Biochemist: The target is the addiction module antidote protein: MTTKTTLFDAADYLDTPERQVAYITAALKSGDADFVRDALGLVARARGMADIAKKAGLNRESLYKALGETGNPEFGTVMRIVNALGLTLSARQAPSGPAPKRRRTA

The starting nanobody is: QWQLVESGGGLVQAGGSLRLSCTASGFTFSSYKSGWYRQTAGNEREWVAFIRNNGKTIYADSVKGRFTISRDNAKNTVYLQMNSLKPEDTAVYYCATHDFPYGGLSSWGQGTPVTVSS

Backbone model:
Amino acid sequence: MTTKTTLFDAADYLDTPERQVAYITAALKSGDADFVRDALGLVARARGMADIAKKAGLNRESLYKALGETGNPEFGTVMRIVNALGLTLSARQAPSGPAPKRRRTA
Amino acid sequence: QWQLVESGGGLVQAGGSLRLSCTASGFTFSSYKSGWYRQTAGNEREWVAFIRNNGKTIYADSVKGRFTISRDNAKNTVYLQMNSLKPEDTAVYYCATHDFPYGGLSSWGQGTPVTVSS
């Protein structure tokens, strides 16, 4: 028996600011720039690409290109998109690597 | 018709292992970015592991070092090897593909349930 498949668009899932922030936070914690770009693109699509582009000072085409699979936007552009989404960034200490290594080097 | 079929879930004791499979039919899976996600009883969907079409892999912190994602293009299948399972890993596990450039996550499977008993 084959299992039925349902197309799921995660942008429809991100219908609250809390879900949007949580999703971007998970991407940032991953440390992977491609995943962060994907997450910003998803939240921008959930909010409306045309509106976010206007707020970021970009045309729609430039926003799609910046957040596209091969996009490598300059950091200034990334910050304009973050600000257009109504977000600020903050930093906290990343977790250390394995702690016991320092005890073994004796 | 194209489909995704997740399999390999089940009941396992804490510390145990399972290998999940996600096989696509009706389309070529290797042309897409793929991942595993899980959904807990509270309907929280968490990403687990992701493999990009260039083979790069990334893992959520909660599973890093315990889980391995891989892909076999000849079998049109993505795997999740889950070792050192914990009760917190209990969820329905979902294979999903991404339809970039729109940033969407698309799932075409019903999931495979995993229960890890203490």

Structural biologist: Every structure and outcome here is predicted by a model, and none is measured.

Biochemist: Numbering sequentially along each chain, what does I to H at position 58, in the binder's CDR2, do?

Structural biologist: The starting nanobody has no reliable placement on the target, so I58 has no assignable contacts. The mutant is about level by the score. It is equally hard to place, and the start remains the reference.

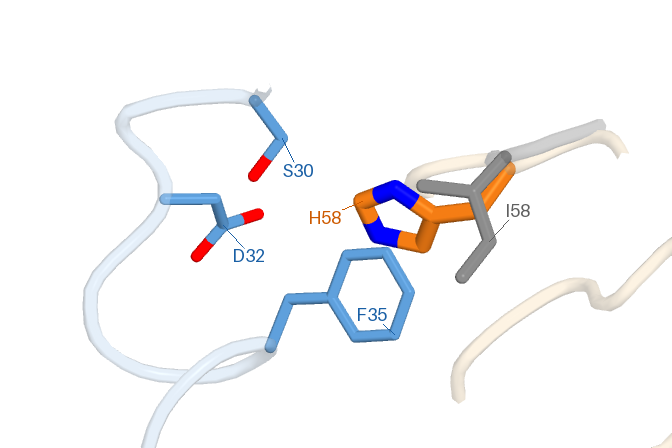
I to H at position 58 near target S30, D32 and F35, with the old side chain gray, the new one orange and target residues blue. These views use one predicted model apiece and draw its polar contacts as dashes; the text goes by what most predictions agree on, which may be fewer bonds.

Biochemist: What about F to I at position 100, in CDR3?

Structural biologist: The contacts of F100 are likewise unknown. Predicted binding is far stronger, and this design becomes the reference. I100 makes no consistent target contact, so contacts don't explain the gain; perhaps a smaller, branched side chain helps the loop settle.

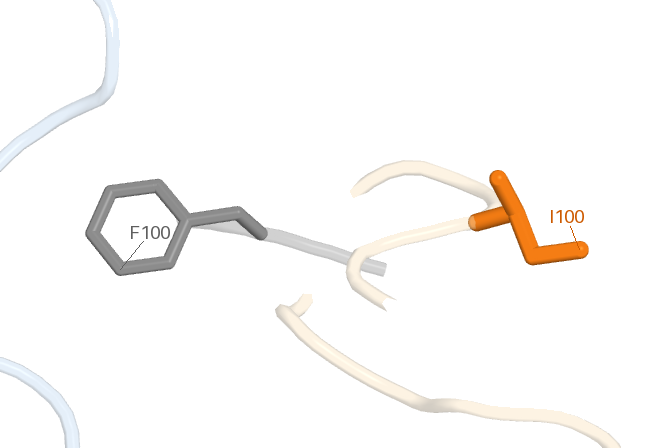
F to I at position 100, with no target residue near enough to draw.

Biochemist: And L to F at position 105?

Structural biologist: This CDR3 leucine has no regular partner on the target. The mutation is computed to be highly unfavorable, and the placement becomes uncertain. The ring may be too bulky, though no contact shows that.

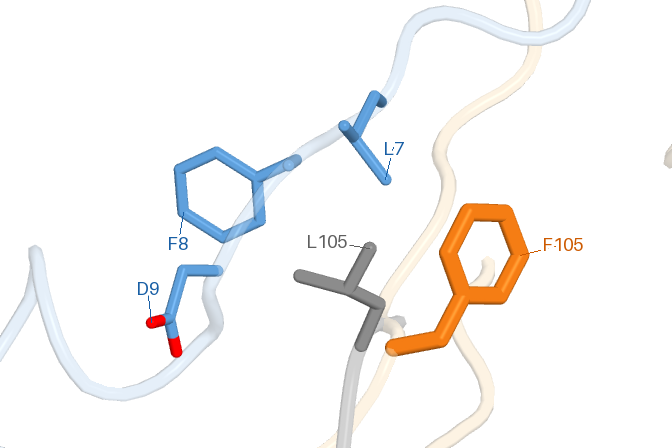
L to F at position 105, beside target L7, F8 and D9.

Biochemist: Suppose we combine K to R at position 56, T to W at position 57 and G to T at position 104.

Structural biologist: In CDR2, K56 rests against target D32 and F35, while T57 grazes target S30 and F35. In CDR3, G104 brushes target D9 and R45. The design is far inferior by the score and cannot be placed reliably. Each mutation adds bulk, so crowding is plausible, but none is isolated.

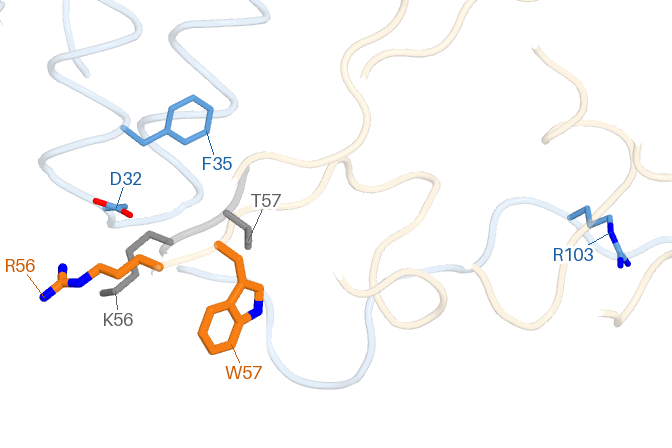
K to R at position 56 and T to W at position 57, near target D32 and F35.

Biochemist: How does K to A at position 56 fare?

Structural biologist: It shortens that same lysine lying against target D32 and F35. The design outperforms the reference in silico and replaces it. A56 keeps both contacts, suggesting that a methyl group suffices and a long, charged chain is a burden beside the aromatic ring.

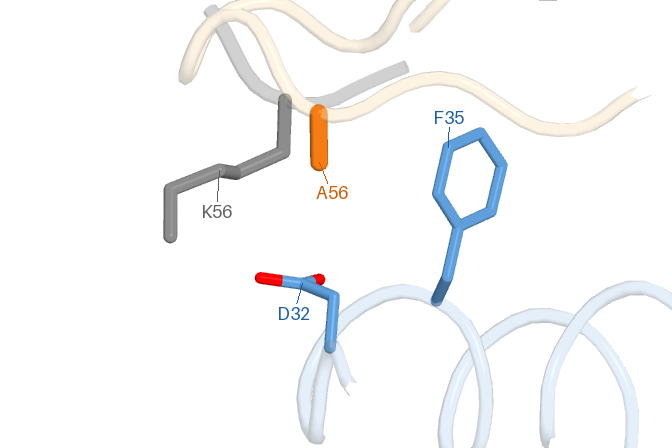
K to A at position 56, beside target D32 and F35.

Biochemist: What happens with A to P at position 96?

Structural biologist: A96, at the base of CDR3, sits against target F8. Predicted binding is much weaker, with no dependable arrangement of the complex. Proline lacks a backbone amide hydrogen and may distort the strand entering the loop.

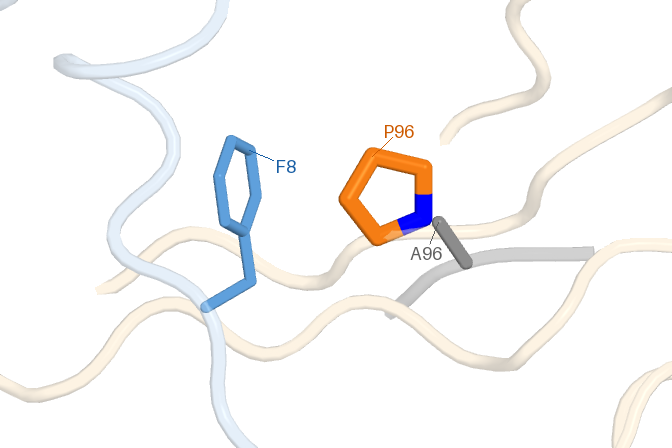
A to P at position 96, beside target F8.

Biochemist: Take R to Y at position 52, P to R at position 101 and Y to L at position 102.

Structural biologist: R52, in CDR2, lies against target D34 and F35 and forms a salt bridge with target E69, which binder P101 also touches. Y102 contacts target G41, L42, R45, Y64, L67 and G68, hydrogen bonding with R45 and the Y64 backbone. The combination underperforms heavily in silico, leaving the placement unresolved. Losing the salt bridge or reshaping the CDR3 tip could each contribute.

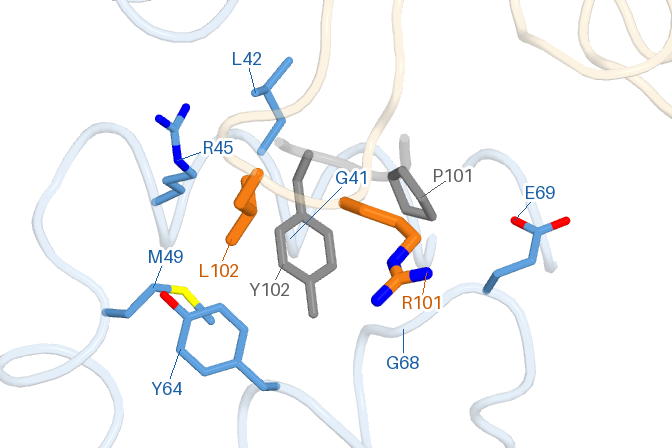
Y to L at position 102 and P to R at position 101, near target R45, Y64 and E69.

Biochemist: And A to H at position 56?

Structural biologist: The reference's alanine meets target D32 and F35. Histidine is far inferior by the score. It keeps both contacts and hydrogen bonds to D32, while binder N53 gains a bond to target E69. However, binder Y32 loses target D38, and binder I58 loses target Y23. The larger residue may push neighboring packing apart.

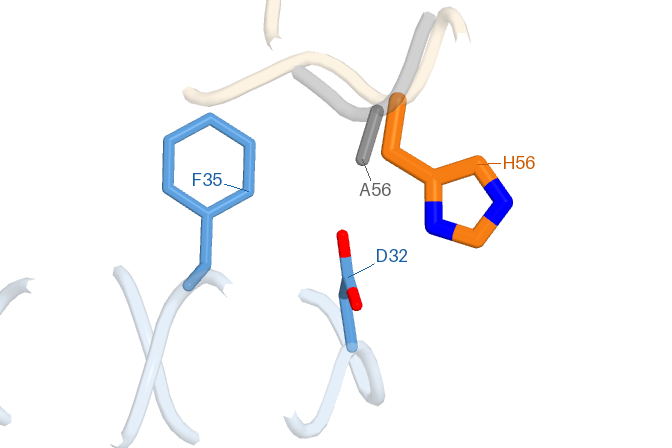
A to H at position 56, beside target D32 and F35.

Biochemist: What about A to W at position 96?

Structural biologist: This is again the alanine against target F8. Tryptophan is computed to be very unfavorable, and no clear binding mode emerges. Together with proline, it suggests that this spot needs a small side chain on an ordinary backbone.

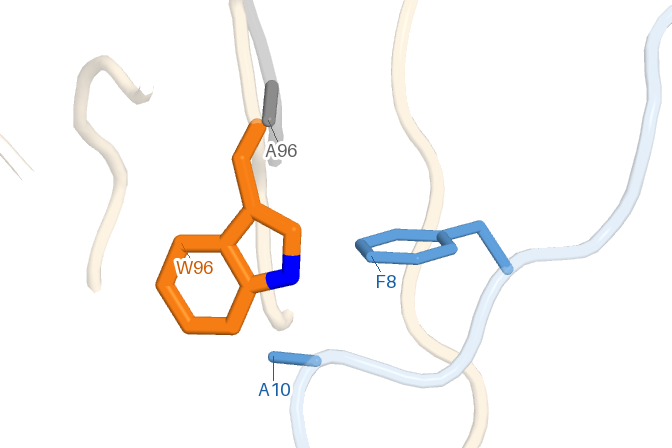
A to W at position 96, near target F8 and A10.

Biochemist: How about R to M at position 52?

Structural biologist: Arginine touches target D34 and F35 and pairs with E69. With methionine, predicted binding is far weaker. The local packing survives, but the salt bridge goes, as do contacts from binder Y32 and L105 to target D38 and L7, respectively. This acidic patch probably wants a positive charge.

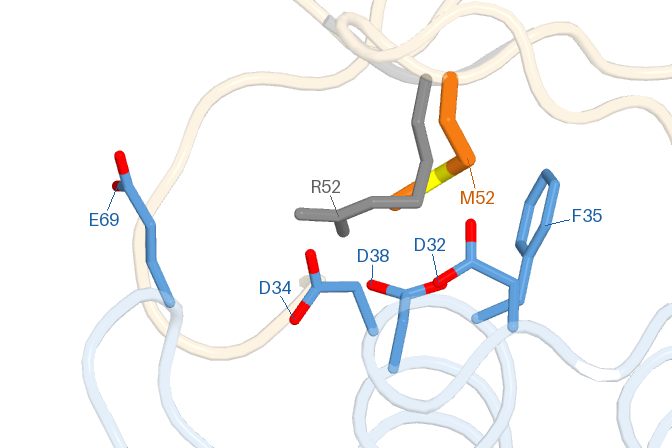
R to M at position 52, near target D34, F35, D38 and E69.

Biochemist: Consider N to I at position 53, Y to D at position 102 and S to Y at position 107.

Structural biologist: N53 has no stable target contact, Y102 nestles among target residues including L42, Y64 and L67, and S107 skims target T5 through F8. The design is much inferior by the score, with no trustworthy placement. Burying aspartate among nonpolar groups could be costly, although the other mutations may matter too.

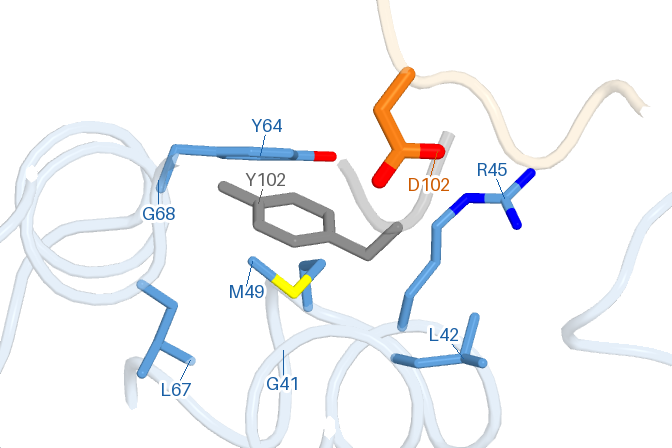
Y to D at position 102, near target L42, R45, Y64 and L67.

Biochemist: What of F to L at position 29, K to T at position 33 and Y to P at position 102?

Structural biologist: In CDR1, F29 has no persistent target contact, while K33 hydrogen bonds to target Y23 and pairs with target D38. Y102 occupies the site just described. This design is superior by the score and becomes the reference.

L29 still has no steady partner, and T33 meets target F35. P102 contacts target G41, M49, Y64 and L67, keeping the backbone hydrogen bond to target R45. Binder R52 gains a salt bridge to target D38, binder P101 shifts from target E69 to D38, and binder I100 reaches E69. Binder Y32 and F50 lose target D38 and F35, respectively. Consecutive prolines may stiffen the loop usefully, but no single mutation can be credited.

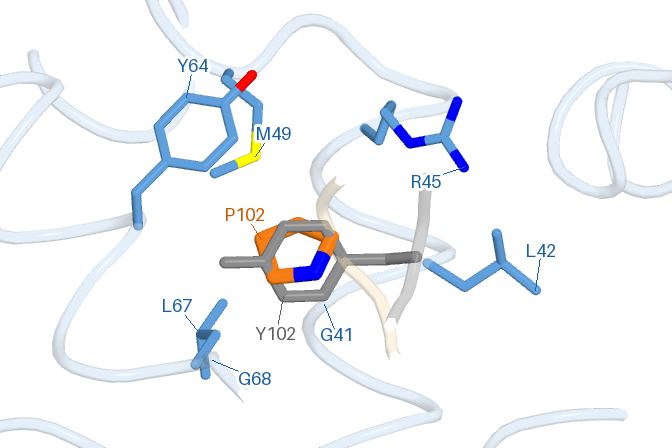
Y to P at position 102, near target G41, R45, M49, Y64 and L67.

Biochemist: Next is A to S at position 56, H to D at position 98 and P to S at position 101.

Structural biologist: A56 touches target D32 and F35, H98 touches target F8, and P101 lies along target D38, G41 and L42. Predicted binding is much weaker, and the complex is poorly defined. Polar replacements may suit these packing sites badly, though their effects are entangled.

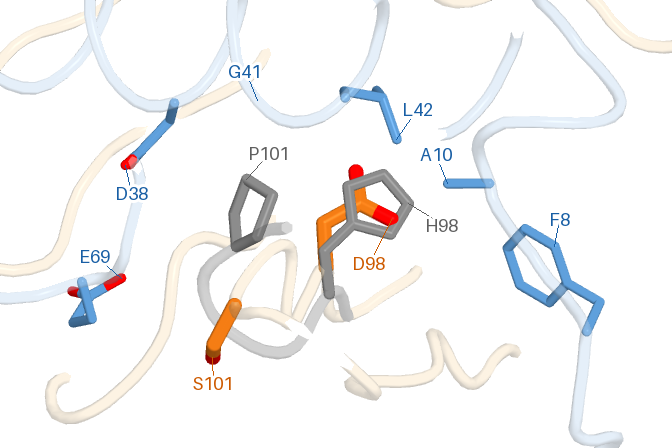
P to S at position 101 and H to D at position 98, near target F8, D38, G41 and L42.

Biochemist: And T to F at position 33?

Structural biologist: Threonine leans on target F35. Phenylalanine greatly underperforms in silico. It still touches F35, and binder F50 and S107 gain packing, but the salt bridge from binder D61 to target K29 disappears. The large ring may shift how the nanobody sits.

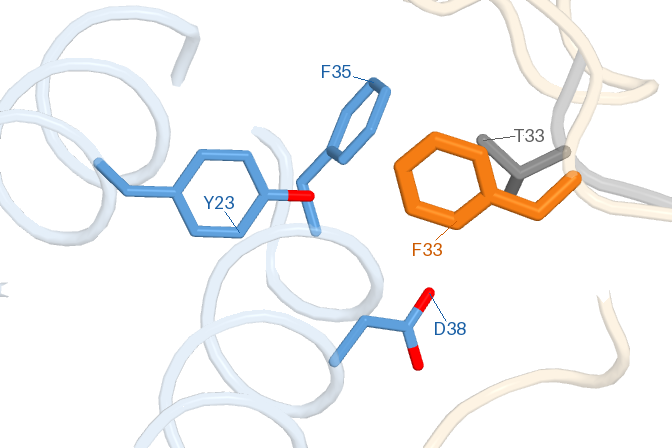
T to F at position 33, near target Y23, F35 and D38.

Biochemist: What does P to S at position 101 do alone?

Structural biologist: Proline covers D38, G41 and L42 on a target helix. Replacing it is computed to be strongly unfavorable. Serine only brushes target R45 and Y64, and binder R52 trades its salt bridge with target D34 for one with E69. Proline likely supplies both packing and loop shape.

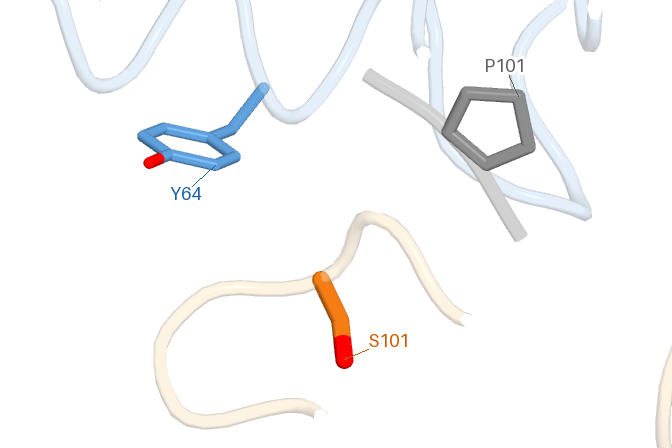
P to S at position 101, near target Y64.

Biochemist: Now take I to Y at position 58, I to R at position 100 and G to Y at position 103.

Structural biologist: I58 sits against target Y23, A26 and F35, I100 meets target E69, and G103 lightly touches target R45 and Y64. By the score, the design is far inferior. Its placement is unreliable, so crowding by the larger side chains is only a guess.

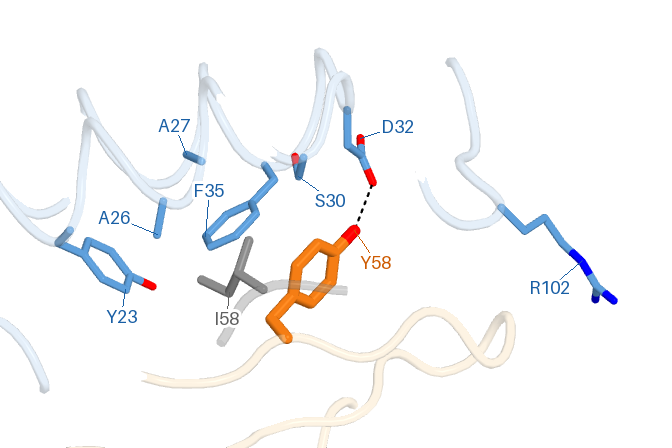
I to Y at position 58, near target Y23, A26 and F35.

Biochemist: What about R to A at position 52?

Structural biologist: Arginine now rests on target D34 and F35 and forms salt bridges with D34 and D38, despite target R37 nearby. Predicted binding is far weaker with alanine. Only its F35 contact remains, and binder I58 and H98 lose target A26 and F8, although binder F50 and I100 gain packing. As with methionine, the missing charge is the likely cause.

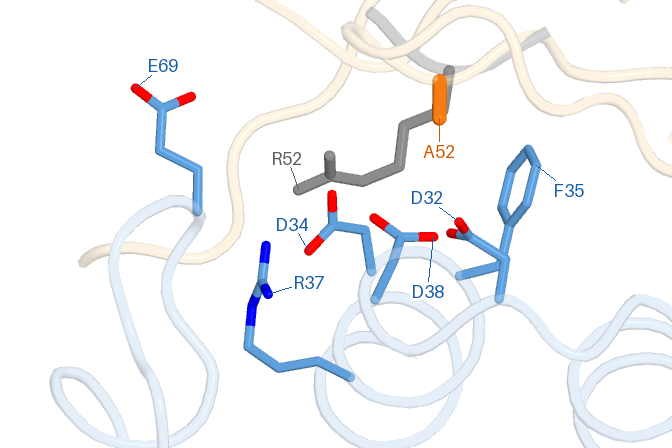
R to A at position 52, near target D34, F35, R37 and D38.

Biochemist: And P to N at position 101?

Structural biologist: This replaces the proline against target D38, G41 and L42. The design underperforms by a wide margin in silico. N101 makes a backbone hydrogen bond to target R45 but loses that packing, and binder R52 again swaps target D34 for E69. A hydrogen bond apparently cannot replace the ring's fit.

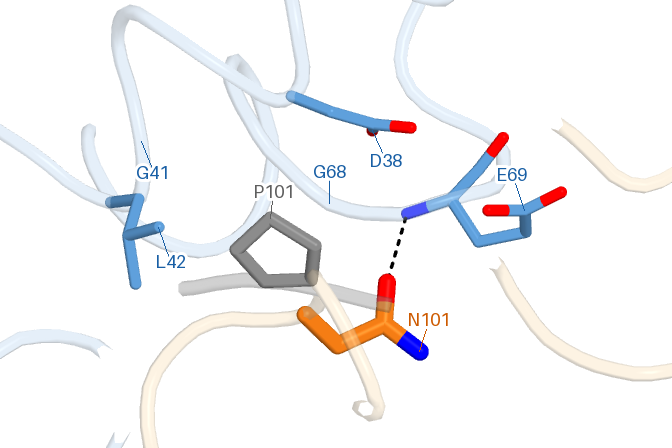
P to N at position 101, near target D38, G41 and L42.

Biochemist: How do F to M at position 50, I to F at position 100 and S to M at position 106 fare together?

Structural biologist: F50 touches target Y23, I100 touches target E69, and S106 lies against target F8, their backbones hydrogen bonded. The set is computed to be highly unfavorable. M50 and M106 keep those contacts and add target F35 and A10, respectively, while F100 moves to target D38. Binder L4 and T33 lose their packing. Phenylalanine was also inferior at position 100 earlier, so it is a suspect, though not isolated here.

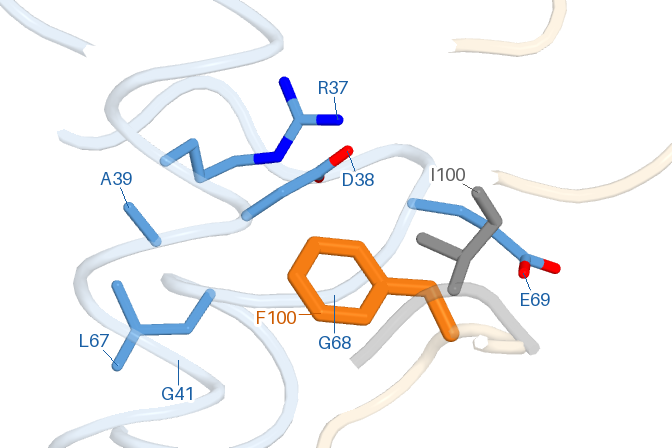
I to F at position 100, near target D38, G41 and E69.

Biochemist: Which design ranks highest overall?

Structural biologist: The one carrying L29, T33, A56, I100 and P102, which has a confidently modelled interface and far stronger predicted binding than the start: QWQLVESGGGLVQAGGSLRLSCTASGFTLSSYTSGWYRQTAGNEREWVAFIRNNGATIYADSVKGRFTISRDNAKNTVYLQMNSLKPEDTAVYYCATHDIPPGGLSSWGQGTPVTVSS

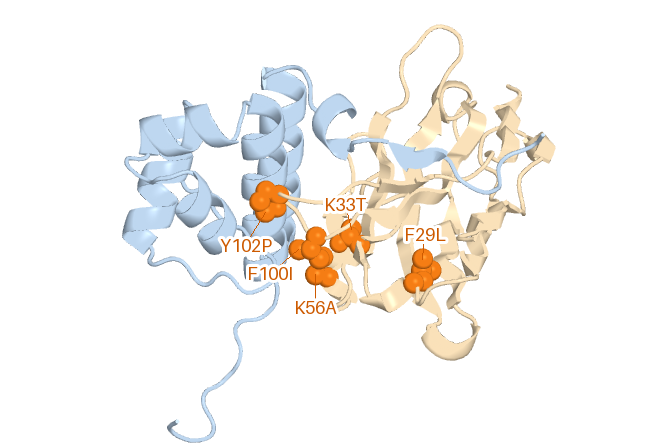
The whole final complex, with the target pale blue, the binder pale orange and side chains that differ from the start as orange spheres.

Biochemist: So what does this target want from a binder?

Structural biologist: The predictions favor arginine at binder position 52, facing target D34 and D38, and compact residues around target F35: alanine at 56, alongside I58 and T33. In CDR3, they favor isoleucine over phenylalanine at 100 and proline at 101 against the helix. P102 fits beside target M49, Y64 and L67, though its benefit is seen only together with L29 and T33.

Binder A96, H98 and Y37 surround target F8, while binder S106 and W108 pair backbones with the target strand at F8 and T6. In the framework, W47 covers target Y23 and A26, and E44 and D61 form salt bridges with target R19 and K29, though no mutation tests these.

The predictions disfavor large rings at binder positions 33, 56, 96 and 105, proline at 96, polar replacements at 101 and loss of the charge at 52, even when the mutation adds contacts elsewhere.